The target was the chi subunit of DNA polymerase III from Aquisalimonas, possibly a single domain of it.

Target sequence: MVQVDFHILDSDDARARLVYACRLTDKARERGHRVFLRVDDDGTAQTLDELLWTFRDRSFIPHAIDGPGAPDEPVLIGTGDAPSHGTGDLLVNLAGKPVAEPKAFQRIVEIGDNDPDVRRSARQRFRWYRDQGIEPEHRKVGQT

Starting minibinder sequence: GRLDEEEKRELVEEVVEQLLEALEEFLEGGLSDESLERYEEKKLKALAKKYGVDEEEVWKAYEELKEERKR

Structure prediction before any mutation:
Amino acid sequence: MVQVDFHILDSDDARARLVYACRLTDKARERGHRVFLRVDDDGTAQTLDELLWTFRDRSFIPHAIDGPGAPDEPVLIGTGDAPSHGTGDLLVNLAGKPVAEPKAFQRIVEIGDNDPDVRRSARQRFRWYRDQGIEPEHRKVGQT
Amino acid sequence: GRLDEEEKRELVEEVVEQLLEALEEFLEGGLSDESLERYEEKKLKALAKKYGVDEEEVWKAYEELKEERKR
Repeated sequence: MVQVDFHILDSDDARARLVYACRLTDKARERGHRVFLRVDDDGTAQTLDELLWTFRDRSFIPHAIDGPGAPDEPVLIGTGDAPSHGTGDLLVNLAGKPVAEPKAFQRIVEIGDNDPDVRRSARQRFRWYRDQGIEPEHRKVGQT
Repeated sequence: GRLDEEEKRELVEEVVEQLLEALEEFLEGGLSDESLERYEEKKLKALAKKYGVDEEEVWKAYEELKEERKR
């Protein structure tokens, strides 16, 4: 049974969502989980690719941008509904569309924030999961 | 802005220290040595860019420090 969690940041800064995704990835890798970071476009994918090396100076999280010929790294960044190859334990969704096949993953973390468009998209994705028979949880993530 | 030679040297040393600490954490996690070789250059480049220092200077200092620690 897939677990879907909505994490709502107390921010309207798009970069804060990316940094938060990096921190989630860092923790998931400590536990041995494979991660798919899902984004809307190639520009965001490139930003995340670089950010995973620098969000914490001591981080060393092997990763690649998903696609034909991409290496099978434990962390893949892509725009598709699933990684092109390998399996994903955790999907972290920074994209506007819901995950079309949620049961392909053990866990999905949906990220939203206080930006009106992001919040609206998150609410739509929440309803979509419920319509699929999944009961998502949600939580606010505080700024400190 | 432009840094004097001492300040630039100190930033290069800082980047090299952070890189070495990242690699030590990675190896303590029991992950593949192959991934280390594939990605150490990418991590180095990303940190050099973050701190505004020259990649080749960072790489040279990194290699020198690795050689010193082997002794």

All structures and outcomes described here were computed, not measured experimentally.

## Trial 1: A46G+L47A

A46G+L47A shortened two side chains in binder helix 2, where Ala46 had rested against target Trp53 and Leu47 against target Asp57. The pair was predicted to be strongly deleterious relative to the starting design, which was retained. The variant could not be placed reliably on the target. Lost packing was a plausible cause, as was the tendency of glycine to loosen a helix.

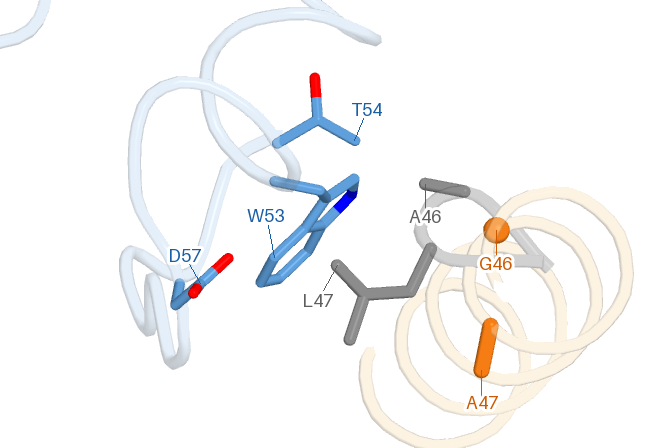
A46G+L47A near target Trp53, Thr54 and Asp57, with old side chains in gray, new ones in orange and target residues in blue. Here and below, any dashes link polar atoms that lie close in one sampled model; the discussion ignores those that don't recur across predictions.

## Trial 2: A22E+L31K+R38A

Before A22E+L31K+R38A, binder Ala22 in helix 1 touched target Arg58, loop residue Leu31 had no persistent contact, and Arg38 in helix 2 formed a salt bridge with target Glu73. The variant greatly underperformed the starting design in silico and was dropped. No dependable binding mode emerged, so the effects of the added charges and the removed bridge could not be separated.

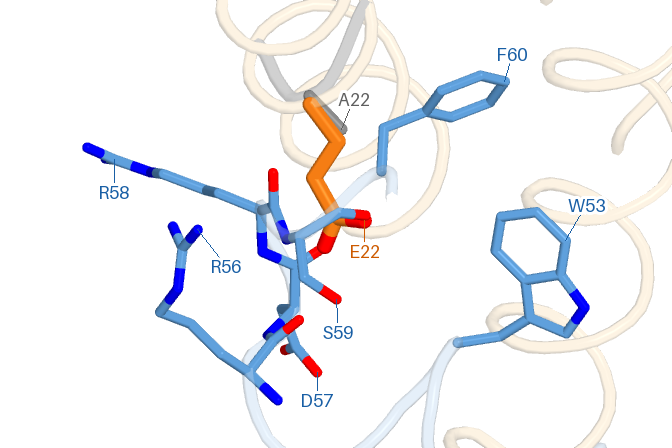
A22E overlaid on the earlier pose, near target Arg56, Asp57, Arg58 and Phe60.

## Trial 3: V15I+S35R

V15I+S35R replaced binder Val15, a helix 1 residue without lasting target contact, and Ser35 in helix 2, which grazed target Phe60 and Pro62. The edits were predicted to be beneficial, and the variant became the best design so far.

Arg35 formed a salt bridge with target Glu73 and a hydrogen bond to the backbone of target Asp72, while Ile15 remained unengaged. Binder Arg38 lost its own bridge to Glu73, and binder Ala22 and Leu36 replaced Leu23 against target Phe60. A long cationic side chain probably suited this acidic loop, although neither edit was tested alone.

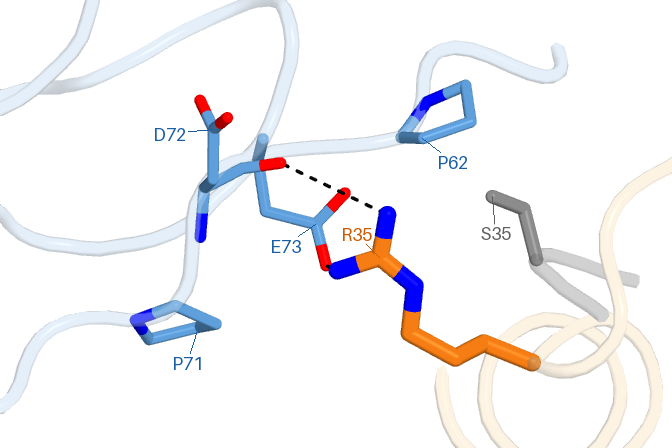
S35R beside target Pro62, Pro71, Asp72 and Glu73.

## Trial 4: L31W+Y39V+K42L

L31W+Y39V+K42L altered the binder's unengaged Leu31 and two helix 2 residues. Tyr39 had contacted target Trp53, Phe60 and Pro62 and hydrogen-bonded to target Glu73, while Lys42 had lain against target Trp53. The variant outperformed the best design so far in silico, and all three edits were carried forward.

The binder shifted, with Trp31 meeting target Trp53 and Pro62 and hydrogen-bonding to Glu73. Val39 still touched target Trp53, and Leu42 met target Glu50. In helix 1, Glu14 gained a salt bridge with target Arg58 and Ile15 reached target Asp57. The new tryptophan appeared to inherit the tyrosine's role, offering an aromatic surface and a hydrogen-bond donor from another position.

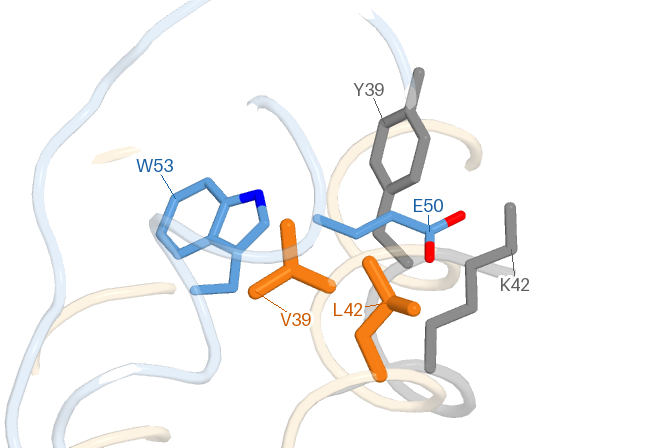
Y39V+K42L near target Glu50 and Trp53, with the old binder overlaid on the new pose.

## Trial 5: A22V+K43P+K50Q

A22V+K43P+K50Q changed binder Ala22, which touched target Phe60, and two helix 2 lysines. Lys43 lay against target Trp53 and Phe60 and hydrogen-bonded to the target backbone at Trp53, Arg56, Asp57 and Ser59, while Lys50 formed a salt bridge with target Asp57. The combination was predicted to destabilize the complex severely and was discarded. Its placement was uncertain. Proline cannot donate those hydrogen bonds and may have distorted the helix, though the other edits could have contributed.

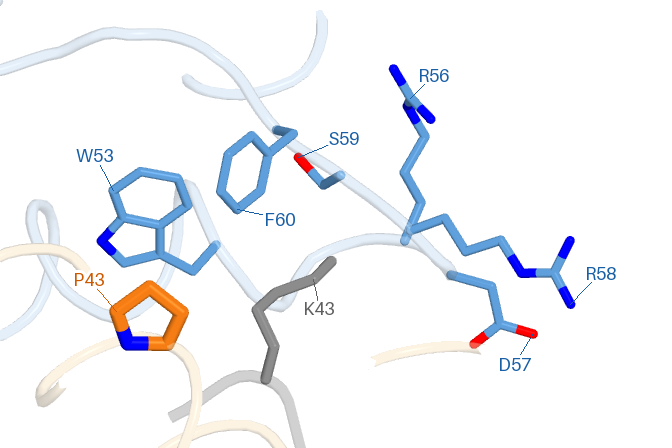
K43P beside target Trp53 and the segment from Arg56 to Phe60.

## Trial 6: L11Q+I15M+F26Y

L11Q+I15M+F26Y fell within binder helix 1, where Leu11 brushed target Arg58, Ile15 touched target Asp57 and Arg58, and Phe26 met target Trp53 and Pro62. In silico, the variant underperformed by a wide margin and was not kept.

Gln11 made no lasting contact, Met15 and Tyr26 kept their predecessors' partners, and Tyr26 added a hydrogen bond to the backbone of target Phe60. However, binder Lys43 lost its bond to target Arg56, and binder Leu47 and Tyr51 lost packing against target Asp57. Accommodating the new side chains may have disturbed the fit around this loop.

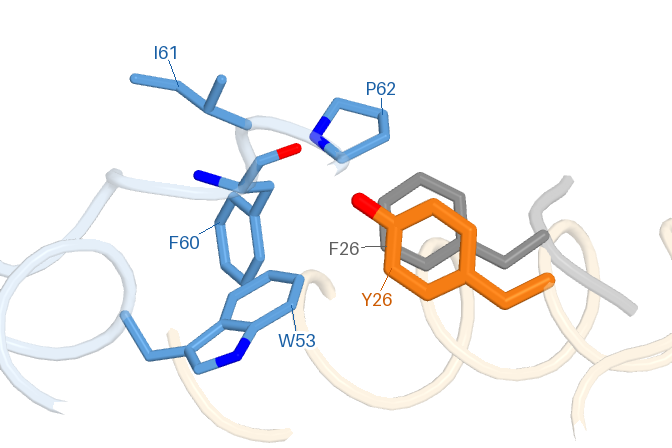
F26Y among target Trp53, Phe60, Ile61 and Pro62.

## Trial 7: L19M+K43E+Y51K

L19M+K43E+Y51K replaced binder Leu19, a helix 1 contact of target Phe60, along with the backbone-binding Lys43 and the helix 2 residue Tyr51, which hydrogen-bonded to target Asp57. A strongly deleterious effect was predicted, and the edits were dropped. The modelled complex had no well-defined arrangement. Glutamate at binder position 43 probably repelled the backbone carbonyl oxygens that lysine had engaged, although its effect was not isolated.

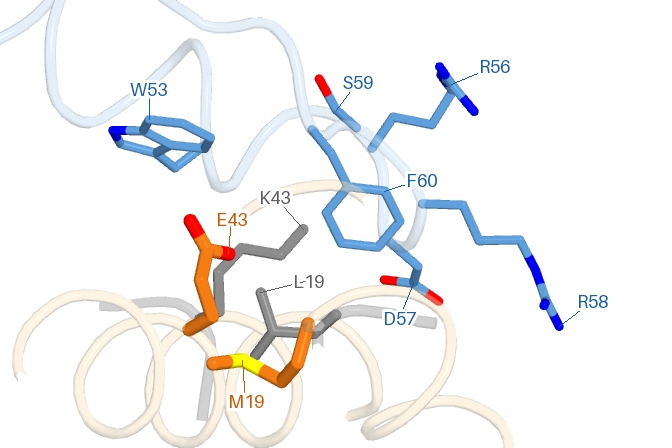
L19M+K43E overlaid on the earlier pose, near target Trp53 and Arg56 through Phe60.

## Trial 8: R35S+K50I

R35S+K50I removed two positive charges from the binder. Arg35 had bridged to target Glu73 and contacted target Pro71 and the His63 backbone, while Lys50 had paired with target Asp57. Predicted to destabilize the complex greatly, the edits were set aside. No reliable geometry was obtained, plausibly because salt bridges were removed at both ends of helix 2.

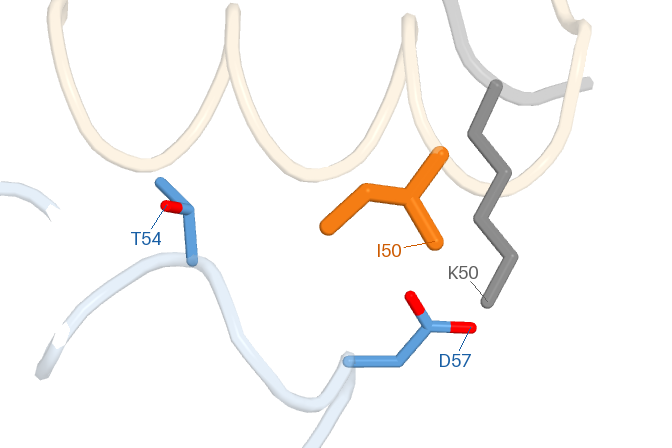
K50I overlaid on the earlier pose, beside target Thr54 and Asp57.

## Trial 9: Q18E+A61I

Q18E+A61I changed binder Gln18 in helix 1, which hydrogen-bonded to target Arg58 and touched target Phe60, and Ala61, a noncontacting residue in helix 3. The pair was predicted to be neutral and was not adopted. Glu18 formed a salt bridge with Arg58 and stayed against Phe60, while Ile61 remained unengaged. Exchanging one polar interaction for another apparently added little.

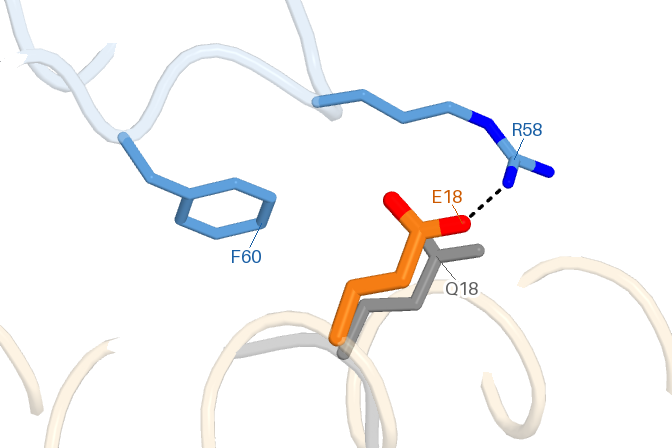
Q18E beside target Arg58 and Phe60.

## Trial 10: I15W+L19I+W31I

Before I15W+L19I+W31I, binder Ile15 touched target Asp57 and Arg58, Leu19 touched target Phe60, and Trp31 spanned target Trp53, Pro62 and Glu73. The variant underperformed heavily in silico and was discarded. Its position on the target was unresolved. Isoleucine lacks the ring and hydrogen-bond donor of Trp31, which may have mattered, as might the added bulk at binder position 15.

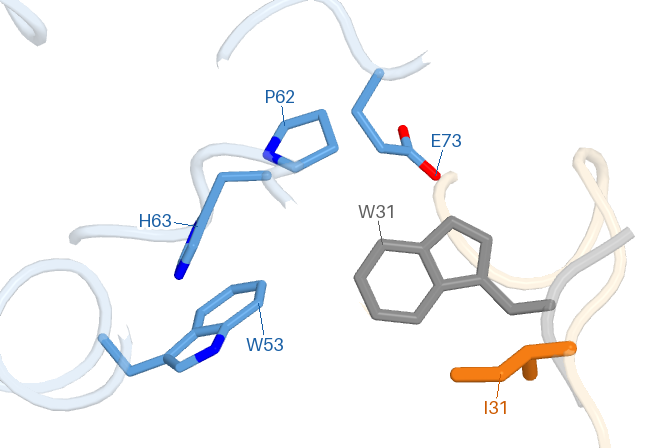
W31I overlaid on the earlier pose, near target Trp53, Pro62, His63 and Glu73.

## Trial 11: R9I+E40A+D54E

R9I+E40A+D54E involved binder Arg9 in helix 1, Glu40 in helix 2 and Asp54 in a loop, none in steady contact with the target. The set was predicted to stabilize the complex, making this variant the best design so far. The new residues were equally unengaged, so the contacts did not explain the gain.

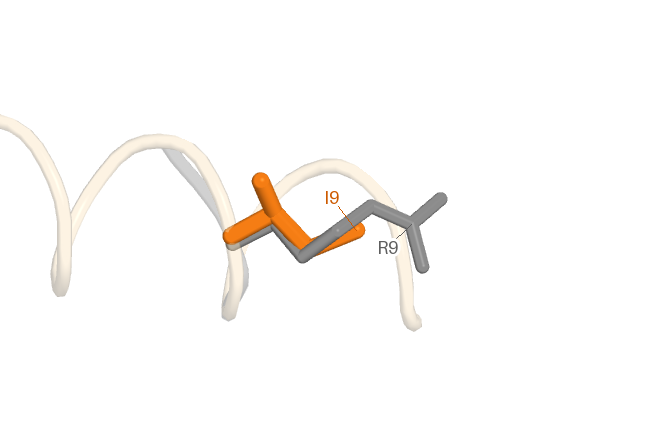
R9I on the binder, with no target residue near enough to be drawn.

## Trial 12: E17Q+E56K

E17Q+E56K replaced two noncontacting binder glutamates, in helices 1 and 3. The predicted effect was neutral, and the edits were not retained. Neither new residue engaged the target, suggesting that a more positive charge outside the interface offered little.

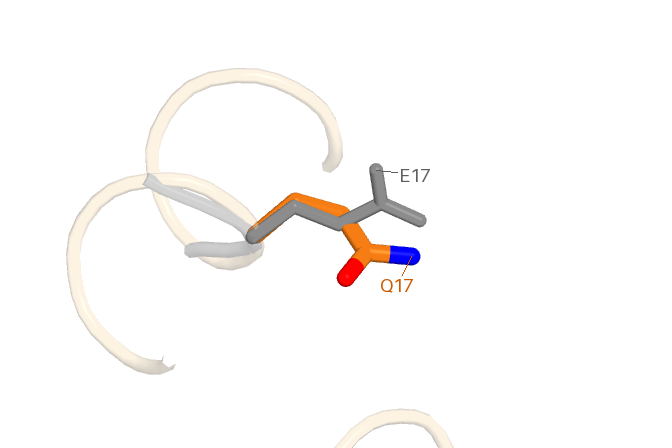
E17Q on the binder, with no target residue within drawing range.

## Trial 13: Q18E+A22N

Q18E+A22N altered binder Gln18, which contacted target Arg58 and Phe60, and Ala22, which also lay against target Phe60. In silico, the variant matched the best design so far without replacing it. Glu18 again bridged to Arg58, Asn22 kept the Phe60 contact, and binder Phe26 also reached Phe60. Both edited positions seemed to accept replacements that preserved their partners.

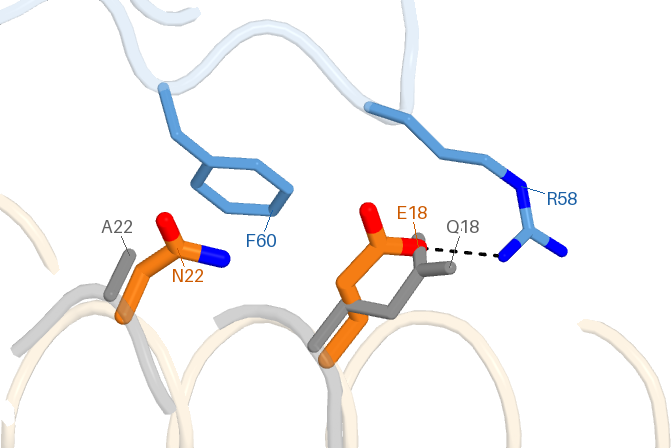
Q18E+A22N next to target Arg58 and Phe60.

## Trial 14: I15K+K43Y

I15K+K43Y exchanged binder Ile15, which rested against target Asp57 and Arg58, and Lys43, the donor of hydrogen bonds to the target backbone. The pair was predicted to be highly deleterious and was rejected.

Lys15 gained a salt bridge with target Asp57, but binder Lys50 and Tyr51 lost their packing there. Tyr43 touched target Trp53 and Phe60 without making the backbone bonds. Aromatic packing probably could not substitute for the lysine's ammonium group, although I15K may have shared responsibility.

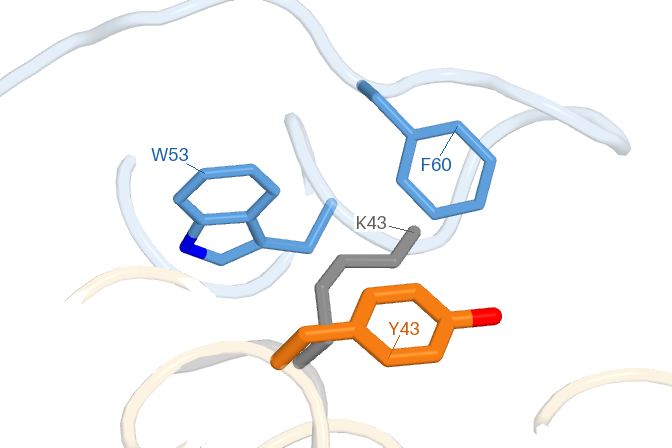
K43Y near target Trp53 and Phe60, with the old binder overlaid on the new pose.

## Trial 15: E21D+A22N

E21D+A22N changed neighbors in binder helix 1, the noncontacting Glu21 and Ala22, which touched target Phe60. The edits were predicted to be neutral and were left out. Asp21 stayed unengaged and Asn22 maintained the Phe60 contact, again suggesting room for a small polar side chain.

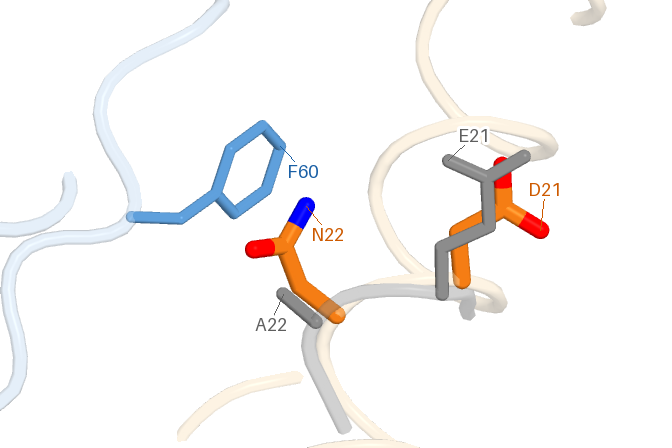
E21D+A22N with target Phe60.

## Trial 16: F26L+L42D+Y51F

Before F26L+L42D+Y51F, binder Phe26 contacted target Trp53 and Pro62, Leu42 touched target Glu50, and Tyr51 hydrogen-bonded to target Asp57. A large destabilization of the complex was predicted, so the best design so far stood.

The binder moved, placing Leu26 against target Phe60 and Asp42 against target Trp53, while Phe51 only skimmed target Asp57. Binder Trp31 lost its Trp53 contact and its hydrogen bond to target Glu73. Likely contributors included the missing ring at position 26, the missing hydroxyl at 51 and repulsion between Asp42 and target Glu50.

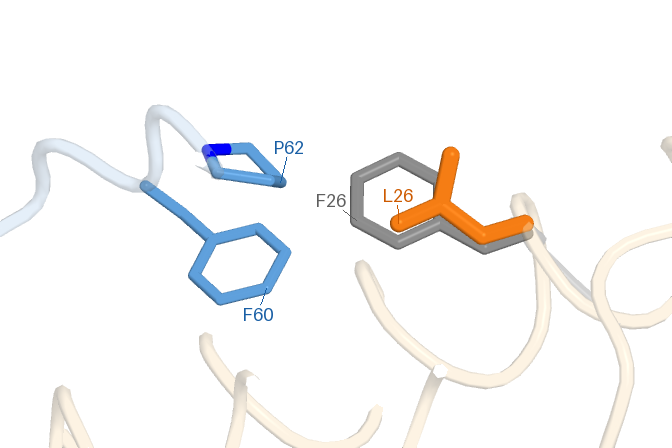
F26L near target Phe60 and Pro62, with the old binder overlaid on the new pose.

## Trial 17: E14L+I15L+F26V

E14L+I15L+F26V replaced binder Glu14, salt-bridged to target Arg58; Ile15, against target Asp57 and Arg58; and Phe26, against target Trp53 and Pro62. The variant greatly underperformed in silico and was dropped.

Leu14 scarcely reached target Arg58, Leu15 kept the same partners, and Val26 met target Phe60 instead. Binder Lys43 also lost its bond to target Arg56. Like leucine, valine at position 26 appeared too small to span Trp53 and Pro62, and the lost salt bridge may have added to the cost.

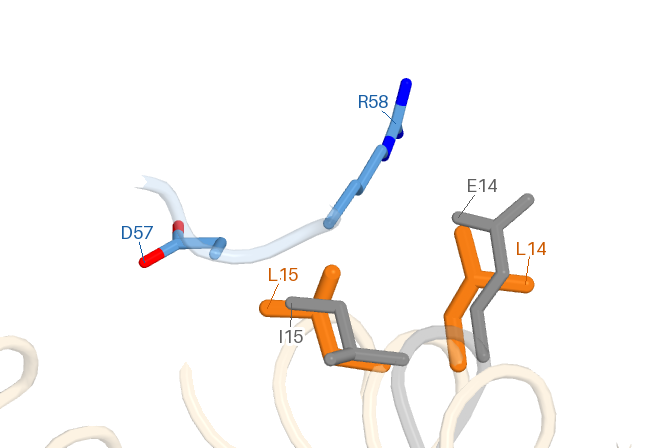
E14L+I15L beside target Asp57 and Arg58.

## Trial 18: E14N+W31E+K50E

E14N+W31E+K50E changed binder Glu14 and Lys50, paired with target Arg58 and Asp57 respectively, and Trp31, which covered target Trp53, Pro62 and Glu73. The set was predicted to be severely deleterious and was not kept. No trustworthy arrangement was found. The new glutamates probably repelled target Glu73 and Asp57, compounding the removal of aromatic packing and salt bridges.

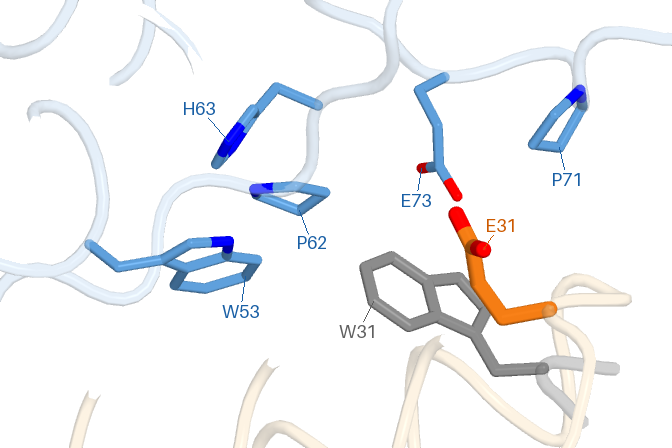
W31E among target Trp53, Pro62, His63, Pro71 and Glu73.

## Trial 19: F26Y+R35S+L42K

F26Y+R35S+L42K altered binder Phe26, against target Trp53 and Pro62; Arg35, bridged to target Glu73; and Leu42, against target Glu50. The edits were predicted to destabilize the complex strongly and were discarded.

In a shifted pose, Tyr26 hydrogen-bonded to the backbone of target Phe60 but left Trp53, Ser35 only grazed target Glu73, and Lys42 met target Trp53. Binder Trp31 lost both Trp53 and Glu73. The added hydroxyl and the missing arginine may together have displaced the aromatic cluster.

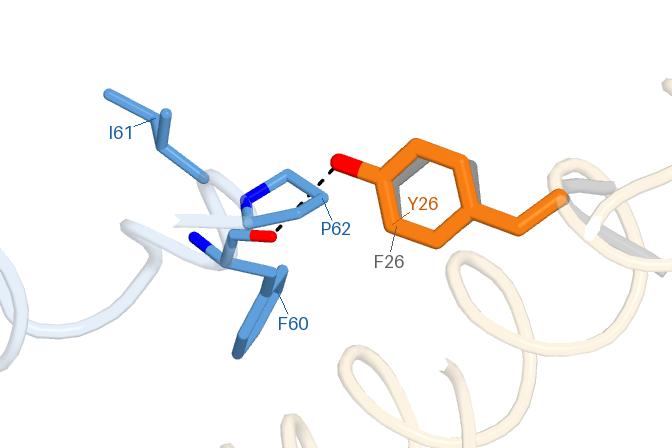
F26Y near target Phe60, Ile61 and Pro62, with the old binder overlaid on the new pose.

## The final design and the target's preferences

The best design overall came from trial 11 and carried R9I+V15I+L31W+S35R+Y39V+E40A+K42L+D54E. It far outperformed the starting design in silico, with a confidently predicted interface.

Final sequence: GRLDEEEKIELVEEIVEQLLEALEEFLEGGWSDERLERVAELKLKALAKKYGVEEEEVWKAYEELKEERKR

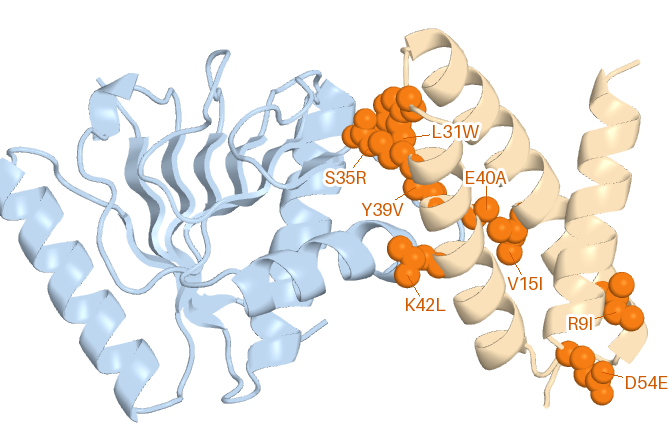
The final complex, with the target in pale blue, the binder in pale orange and side chains that differ from the start as orange spheres.

The predictions favored a binder that covered target Trp53, Phe60 and Pro62 with nonpolar side chains: aromatic Phe26 and Trp31, supported by Leu19, Ala22 and Val39. They also favored lysine at binder position 43, whose aliphatic stem could lie against the target's rings while its tip bonded to the backbone. Around this center, complementary polar groups were preferred. Binder Arg35 and Trp31 engaged target Glu73, binder Lys50 and Tyr51 held target Asp57, and binder Glu14 and Gln18 met target Arg58. Binder Arg38 paired with target Asp49 and Glu50, while binder Ile15 and Leu42 added packing.

Glutamate at binder position 18 and asparagine at 22 were tolerated. The predictions argued against acidic residues at 31, 42, 43 or 50, tyrosine or smaller aliphatic residues at 26, removal of Arg35 or Lys43, and glycine or proline within helix 2. Because every trial combined edits, these preferences for individual positions remained inferences.